# Mutating a nanobody against an EthD domain-containing protein

The surface covered by this nanobody comprised the end of a helix, the loop after it and a nearby helical turn, offering charged side chains, hydrophobic patches and exposed backbone. It belonged to an EthD domain-containing protein from a Gammaproteobacteria bacterium. All structures and outcomes here were computed, not measured, and real binding may differ.

Target sequence: MAKYLFLAFTNPRSAAQEDEFNQWYTQNHVVDVLNVPGFVSARRFRLAPAQFPLADQAHTLRYLALYEMETDDPAATLREVVARVGTADMQYINAFDMDTLQASLFEEIMPLVQAREVQRPPRT

Starting nanobody: QVQLVESGGGLVQAGGSLRLSCAASGFTFPILNMAWYRQAPGKEREWVAAITVEDGRTKYADSVKGRFTISRDNAKNTVYLQMNSLKPEDTAVYYCYVFSRRIYWGQGTQVTVSA

In silico complex, binder last:
Amino acid sequence: MAKYLFLAFTNPRSAAQEDEFNQWYTQNHVVDVLNVPGFVSARRFRLAPAQFPLADQAHTLRYLALYEMETDDPAATLREVVARVGTADMQYINAFDMDTLQASLFEEIMPLVQAREVQRPPRT
Amino acid sequence: QVQLVESGGGLVQAGGSLRLSCAASGFTFPILNMAWYRQAPGKEREWVAAITVEDGRTKYADSVKGRFTISRDNAKNTVYLQMNSLKPEDTAVYYCYVFSRRIYWGQGTQVTVSA
């Protein structure tokens, strides 16, 4: 099976709803996505204060859900996600801002490499 | 402008049938799935049935399986709910739901099933 990252960049709908958004996302939404066959793991991240200093970057999406996905048919796996949206299997709340949601699927082209596996001698 | 127009609700005796319709218009992005929800007095809104646009797959809540059928007219962006063998417990306001760029809700149509 081929390996993918499914990345969902998101915002809460408002500052007042941010705690509700985060609690729902971590305790409910991640589980609903992982219940879709082909999804194997998930982690969530918040946009950090420190950023790489490229002058023209707009950092408007404050949260990331990172899912590992393993499937022989990624289009069918994503169609199952779509089929579940708004059903009992994947219910959304008002605190989630779909207007700013960006989601992308990336195909693995290099396996995981740990820093300790690729050491170079110091250059003198 | 996005519009969802529900119709087909009404009063019916237990064991009877109704067919709900929801016509969707004004969407600038593709519609991805369509569904029906319902809300009985004093209860939370609950999902009833859904259909995906791309491949026509259907899903049903356990409480309505075998009695309700969701279908879609491919040409008209219209979703239907055929409700057979109706029970007093099916009494609710039924809401059309569309997932496109975001989730959209209809105004609702009342279904009342008398004993």

Residues were numbered sequentially along each chain, without an antibody numbering scheme. The nanobody's CDR2 faced the target helix around Arg79 and Glu80, CDR1 met the helix end, and CDR3 reached across to target Met98 and Asp99. Framework residues Tyr37 and Trp47 lay against the target loop from Gly86 to Ala88.

Each candidate was made from the reference, the best design so far, and compared with it. All mutations were in the nanobody.

## 1. Asn33Trp

Asn33Trp, in CDR1, made predicted binding much weaker. The asparagine had hydrogen-bonded to the backbone of target Val82 and Val85, whereas the mutant could not be placed reliably on the target. A bulky indole probably could not reproduce the amide's fit at the helix end.

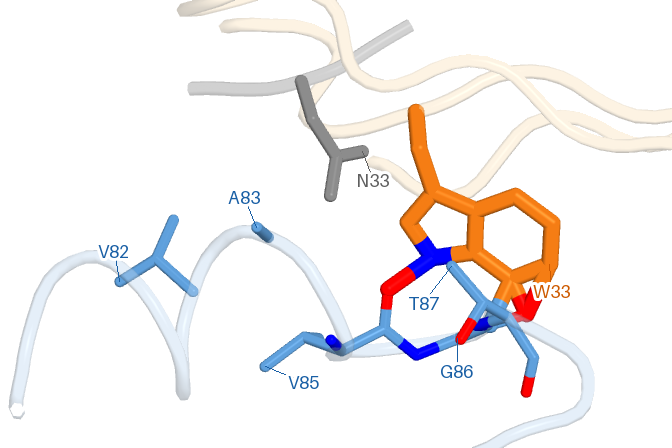
Asn33Trp near target Val82, Ala83 and Val85, with the old side chain in gray, the new one in orange and target residues in blue. Only one of the repeated predictions is pictured each time, with dashes for its possible hydrogen bonds; the description keeps to bonds found in a majority of the models.

## 2. Arg101Lys

With Arg101Lys in CDR3, predicted affinity was lower. The arginine had formed hydrogen bonds with the backbone of target Met98, Asp99 and Leu101, and the lysine version had no dependable binding mode. Since the charge was preserved, the difference probably lay in arginine's broad, flat array of hydrogen-bond donors.

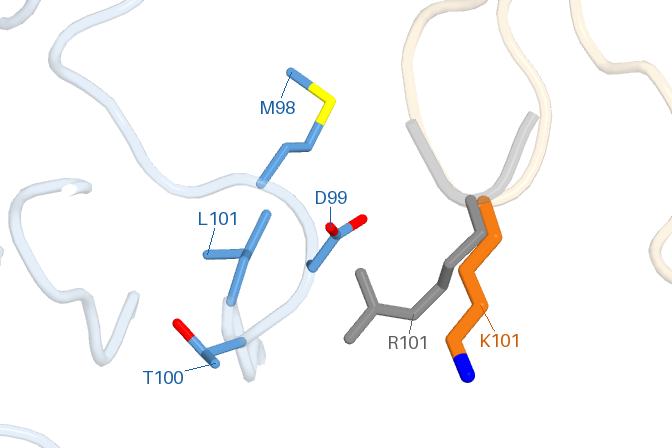
Arg101Lys beside target Met98, Asp99, Thr100 and Leu101.

## 3. Arg57His and Arg101Tyr

Combining Arg57His in CDR2 with Arg101Tyr gave a candidate predicted to bind far worse, with an uncertain position on the target. Histidine, short and mostly neutral, was an unlikely substitute in Arg57's salt bridge with target Glu80, and tyrosine lacked the donor array of Arg101. Either loss could have been responsible.

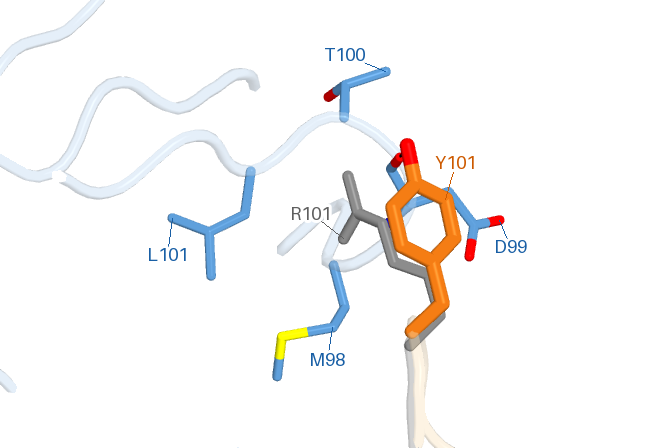
Arg101Tyr with target Met98, Asp99, Thr100 and Leu101.

## 4. Lys59Tyr

Lys59Tyr, in CDR2, sharply lowered predicted affinity. The lysine had formed a salt bridge with target Glu80 while sitting near the like-charged target Arg84. No convincing complex emerged with tyrosine, suggesting that the salt bridge was worth more than any relief from repulsion, although the ring's bulk may also have mattered.

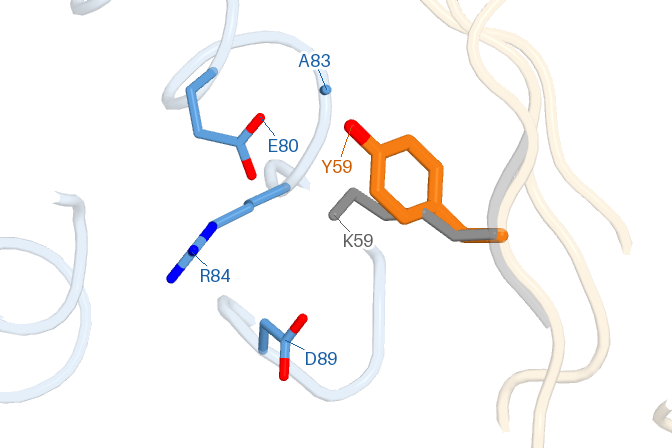
Lys59Tyr laid onto the earlier design's pose, near target Glu80, Ala83 and Arg84.

## 5. Lys59Phe and Phe99Met

Predicted binding was much weaker when Lys59Phe was paired with Phe99Met in CDR3, and the docking was unresolved. The charge facing target Glu80 was gone, and a flexible chain replaced the ring that had rested on target Val82, Val85 and Met98. The methionine's own effect could not be separated out.

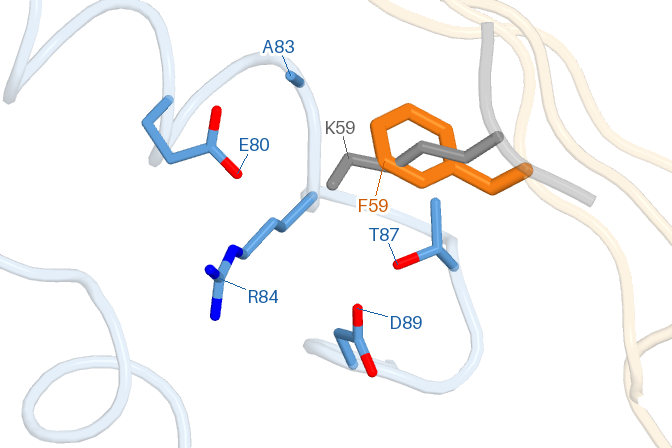
Lys59Phe near target Glu80, Ala83, Arg84 and Thr87.

## 6. Leu32Ile and Lys59Ser

The candidate carrying Leu32Ile in CDR1 and Lys59Ser was predicted to bind far worse and had no reliable placement. Leu32 had only grazed target Val82, so losing Lys59's salt bridge was the likelier cause. If so, a small polar residue served no better there than a ring.

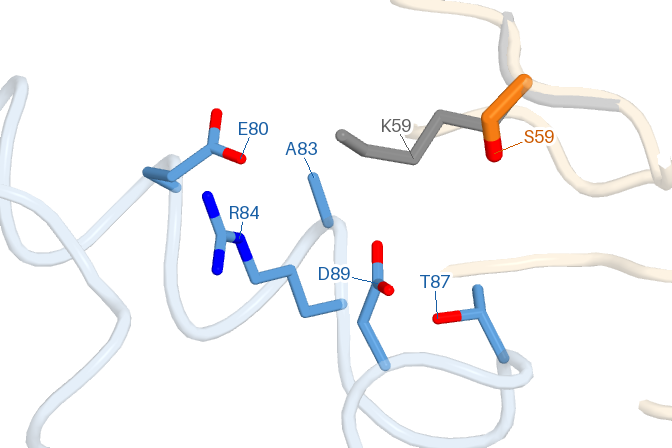
Lys59Ser overlaid on the earlier design's pose, with target Glu80, Ala83 and Arg84.

## 7. Phe99Arg

Phe99Arg brought a large drop in predicted affinity. Phenylalanine had covered the hydrophobic patch of target Val82, Val85 and Met98, and no trustworthy complex was obtained with arginine. Burying a charge against those side chains would probably cost hydration without supplying a partner.

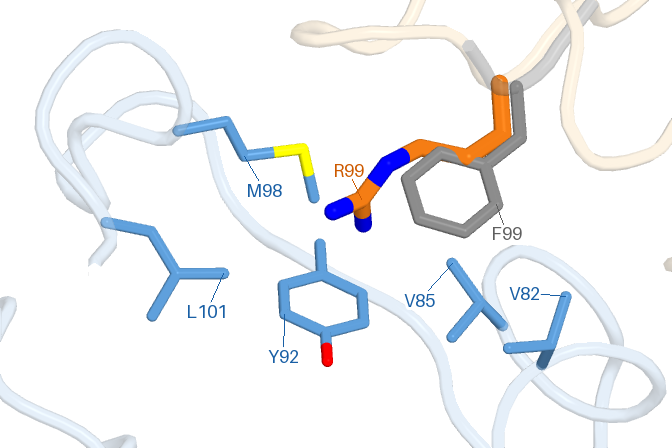
Phe99Arg among target Val82, Val85, Tyr92, Met98 and Leu101.

## 8. Phe99Trp

Phe99Trp made predicted binding much stronger, and this candidate became the reference. Tryptophan lay against the same target residues as phenylalanine, Val82, Val85 and Met98, so its larger ring system probably covered the patch more fully. The gain came even though nanobody Ile103 lost contact with target Tyr92 and nanobody Arg102 now sat near the like-charged target Arg13.

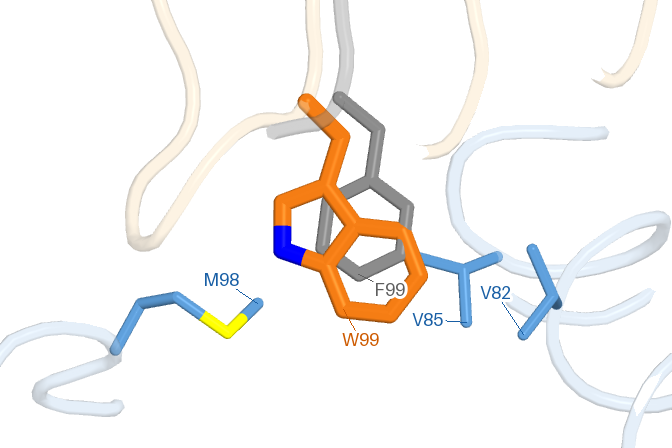
Phe99Trp against target Val82, Val85 and Met98.

## 9. Asn33Asp and Asp55Ser

Asn33Asp together with Asp55Ser in CDR2 left predicted affinity far below that of the new reference, with no clear binding mode. Aspartate resembles asparagine in shape but cannot normally donate hydrogen bonds to backbone carbonyls, such as those of target Val82 and Val85. Serine also removed the charge that Asp55 had paired with target Arg79, so both mutations were suspect.

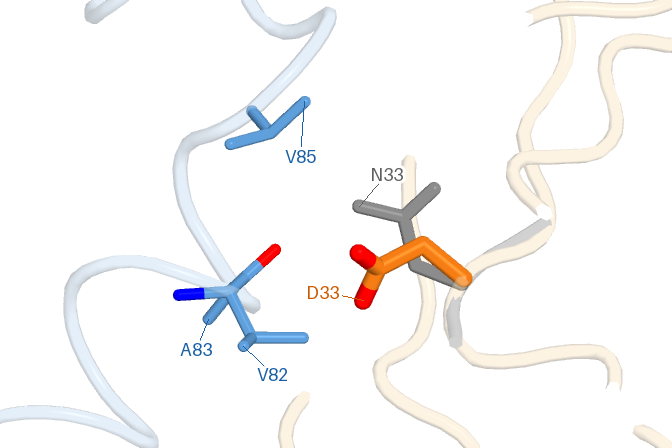
Asn33Asp laid onto the earlier design's pose, beside target Val82, Ala83 and Val85.

## 10. Arg102Ile

Arg102Ile, in CDR3, was predicted to bind worse. Isoleucine kept the packing against target Met98 and Asp99 and removed the like-charge approach to target Arg13, but it gave up the salt bridge with Asp99. That attraction apparently outweighed the nearby repulsion.

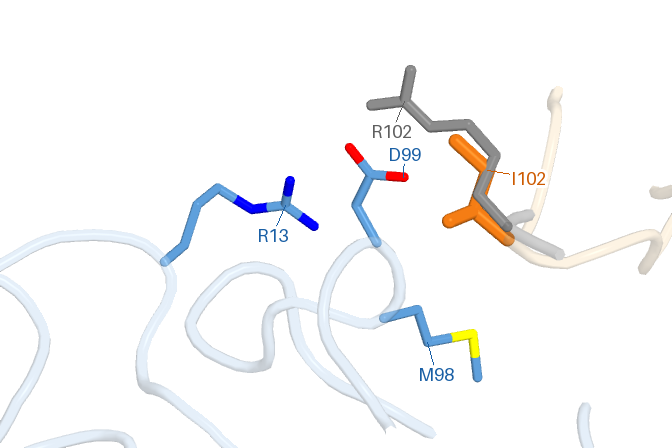
Arg102Ile with target Arg13, Met98 and Asp99.

## 11. Thr52Trp

After Thr52Trp in CDR2, predicted binding was far weaker. The threonine had sat against target Ala83, and the mutant's position on the target was uncertain. Unlike the patch beneath nanobody Trp99, this spot probably had no room for an indole.

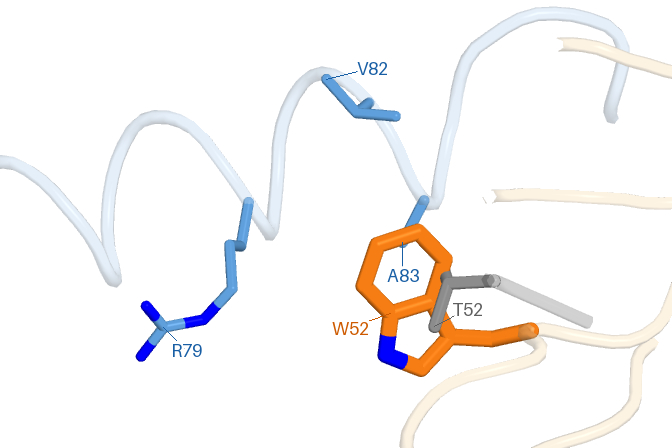
Thr52Trp near target Arg79, Val82 and Ala83.

## 12. Asn33Ala and Trp99Phe

Asn33Ala with the reversion Trp99Phe lowered predicted affinity greatly. The reversion undid the gain of candidate 8, but the starting design had docked with phenylalanine, whereas this candidate did not dock convincingly. That pointed to a further cost from alanine, whose side chain could not hydrogen-bond to target Val82 and Val85.

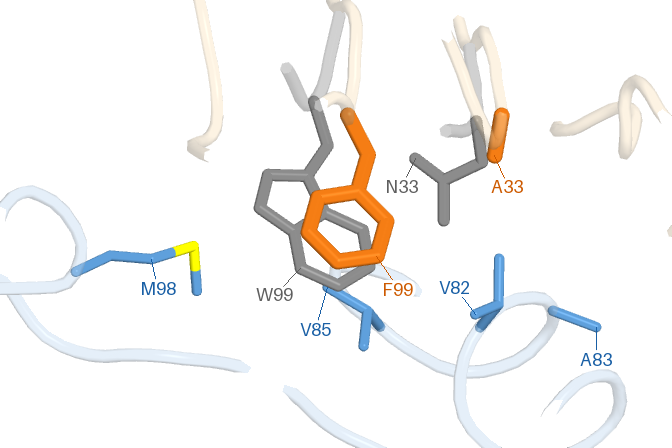
Trp99Phe and Asn33Ala with target Val82, Ala83, Val85 and Met98.

## 13. Asn33Leu and Asp55Asn

With Asn33Leu and Asp55Asn, the nanobody was predicted to bind much worse, and no dependable complex was found. Both mutations roughly preserved size while changing chemistry: leucine offered no donor to the target backbone, and asparagine no charge to target Arg79. Their individual costs remained unknown.

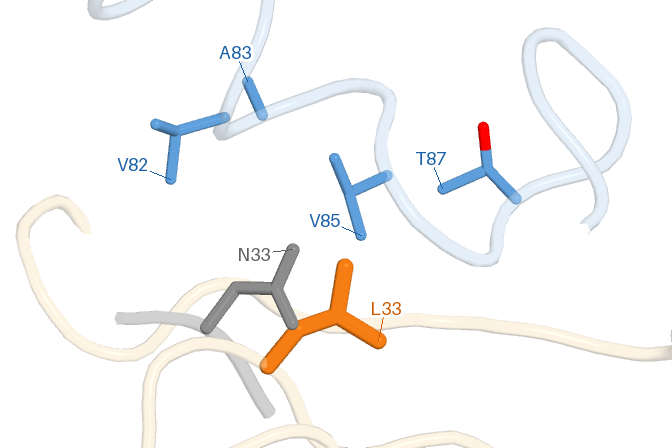
Asn33Leu beside target Val82, Ala83, Val85 and Thr87.

## 14. Ala50Arg and Arg101Ile

Predicted affinity fell steeply with Ala50Arg in CDR2 plus Arg101Ile, and the binding mode was unresolved. Ala50 had only brushed target Thr87, but a long, charged replacement may have crowded that loop. Isoleucine, meanwhile, could not make Arg101's hydrogen bonds to the target backbone, so either mutation could have contributed.

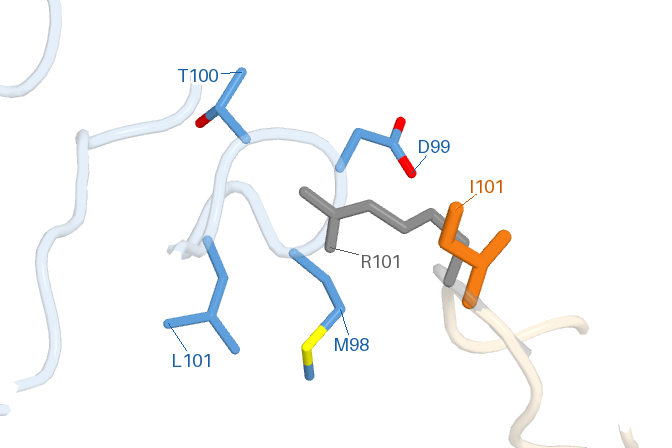
Arg101Ile near target Met98, Asp99, Thr100 and Leu101.

## 15. Asn33Arg

Asn33Arg weakened predicted binding greatly, leaving no credible placement on the target. Arginine is rich in hydrogen-bond donors, yet it did not stand in for asparagine at target Val82 and Val85. The site probably called for a more compact, uncharged group.

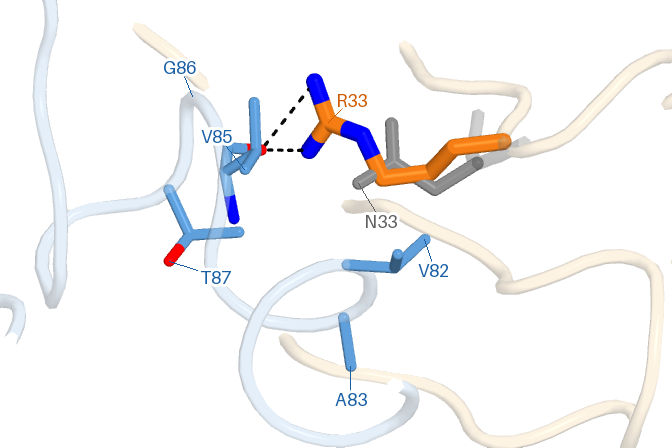
Arg in place of Asn33, with target Val82, Ala83, Val85, Gly86 and Thr87.

## 16. Lys59Ser and Arg102Leu

The pair Lys59Ser and Arg102Leu was predicted to bind far worse and could not be docked with confidence. It removed the charges that had paired with target Glu80 and Asp99, along with the lysine that had rested on target Ala83. The similar Arg102Ile had still docked, which cast more suspicion on Lys59Ser without isolating it.

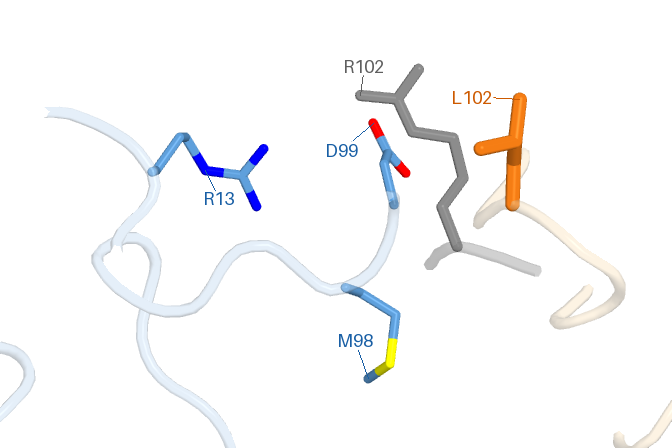
Arg102Leu with target Arg13, Met98 and Asp99.

## 17. Trp99Ser

Predicted affinity was much lower with Trp99Ser, and the complex was poorly defined. A small, polar serine would leave target Val82, Val85 and Met98 largely uncovered, consistent with this position needing a broad hydrophobic face.

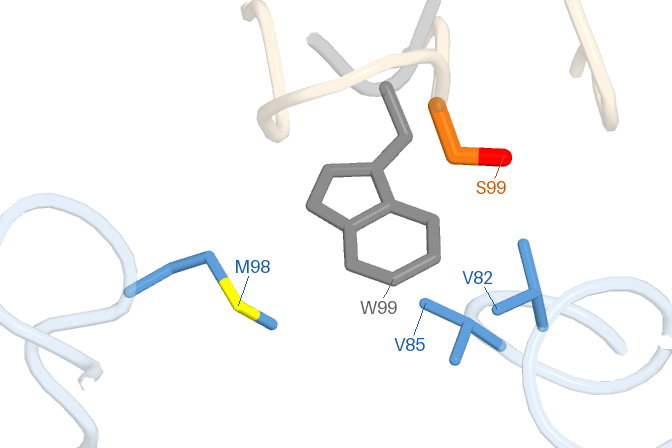
Trp99Ser near target Val82, Val85 and Met98.

## 18. Arg57Gly

Arg57Gly gave weaker predicted binding. The salt bridge with target Glu80 disappeared, glycine made no lasting contact in its place, and nanobody Thr52 came away from target Ala83. The nanobody still docked, suggesting that Arg57 was useful but less critical than Lys59, which shared its partner.

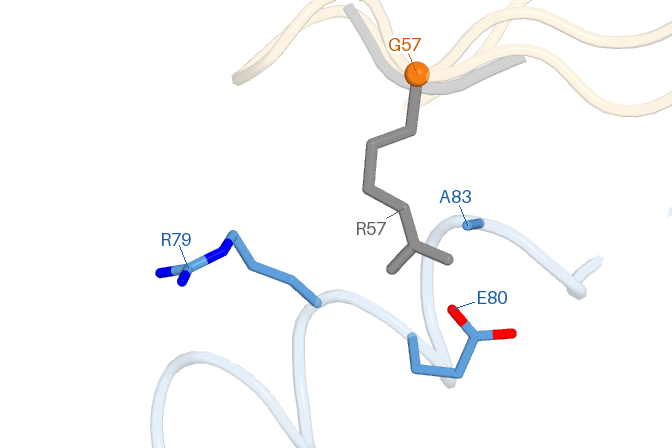
Arg57Gly with target Arg79, Glu80 and Ala83.

## 19. Phe29Ser and Asn33Gln

Phe29Ser and Asn33Gln, both in CDR1, raised predicted affinity, and this candidate became the reference. Glutamine kept the hydrogen bonds to the backbone of target Val82 and Val85, while nanobody position 29 had no persistent target contact before or after. Nanobody Lys59 gained packing on target Thr87, whereas nanobody Tyr37 and Tyr97 stopped packing on target Gly86, and nanobody Thr52 left target Ala83.

The longer amide may have let the interface settle differently, but the contacts did not clearly explain the gain, and neither mutation was tested alone.

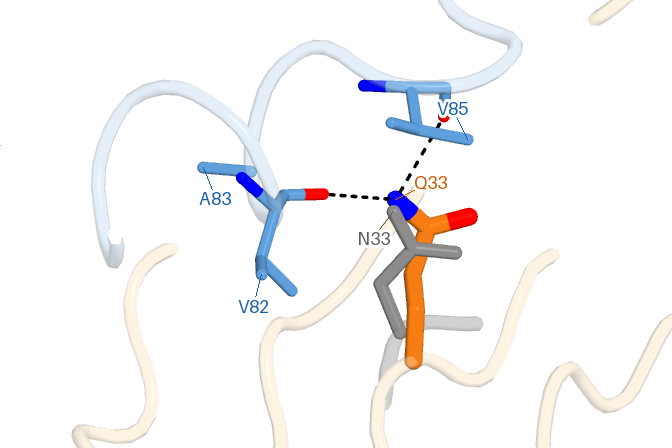
Asn33Gln beside target Val82, Ala83 and Val85.

## The resulting design

Candidate 19 was the best design overall, carrying Phe29Ser, Asn33Gln and Phe99Trp. Its interface was modelled with confidence, and it was predicted to bind far better than the starting nanobody.

Final nanobody: QVQLVESGGGLVQAGGSLRLSCAASGFTSPILQMAWYRQAPGKEREWVAAITVEDGRTKYADSVKGRFTISRDNAKNTVYLQMNSLKPEDTAVYYCYVWSRRIYWGQGTQVTVSA

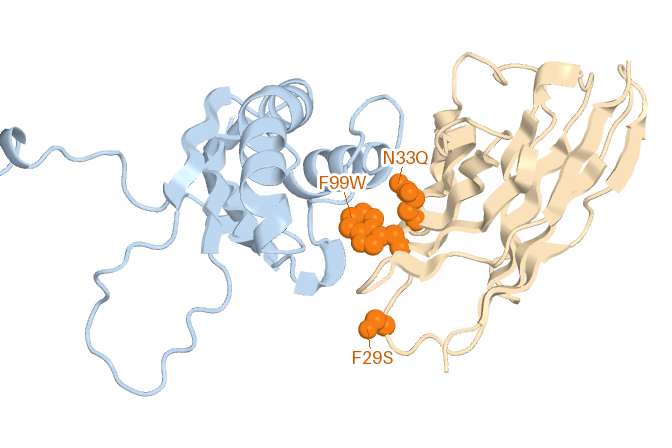
The whole final complex, with the target in pale blue, the nanobody in pale orange and side chains that differ from the start as orange spheres.

## What the predictions favored on this target

The predictions favored a large aromatic residue at nanobody position 99, ideally tryptophan, over target Val82, Val85 and Met98. At position 33 they favored a neutral amide, asparagine or glutamine, hydrogen-bonded to the backbone of target Val82 and Val85. Arginine was preferred even to lysine at nanobody position 101, where it retained a hydrogen bond to the backbone of target Leu101 in the final model.

Around these, the predictions favored complementary charges: nanobody Lys59 and Arg57 for target Glu80, and nanobody Arg102 for target Asp99. Nanobody Asp55 paired with target Arg79, although its value was never isolated. Framework Tyr37 and Trp47 held the target loop and went untested.

The changes to avoid, by these predictions, were bulky or charged residues at nanobody position 33, tryptophan at 52, small or charged residues at 99, and giving up a salt bridge, even one with a like charge nearby.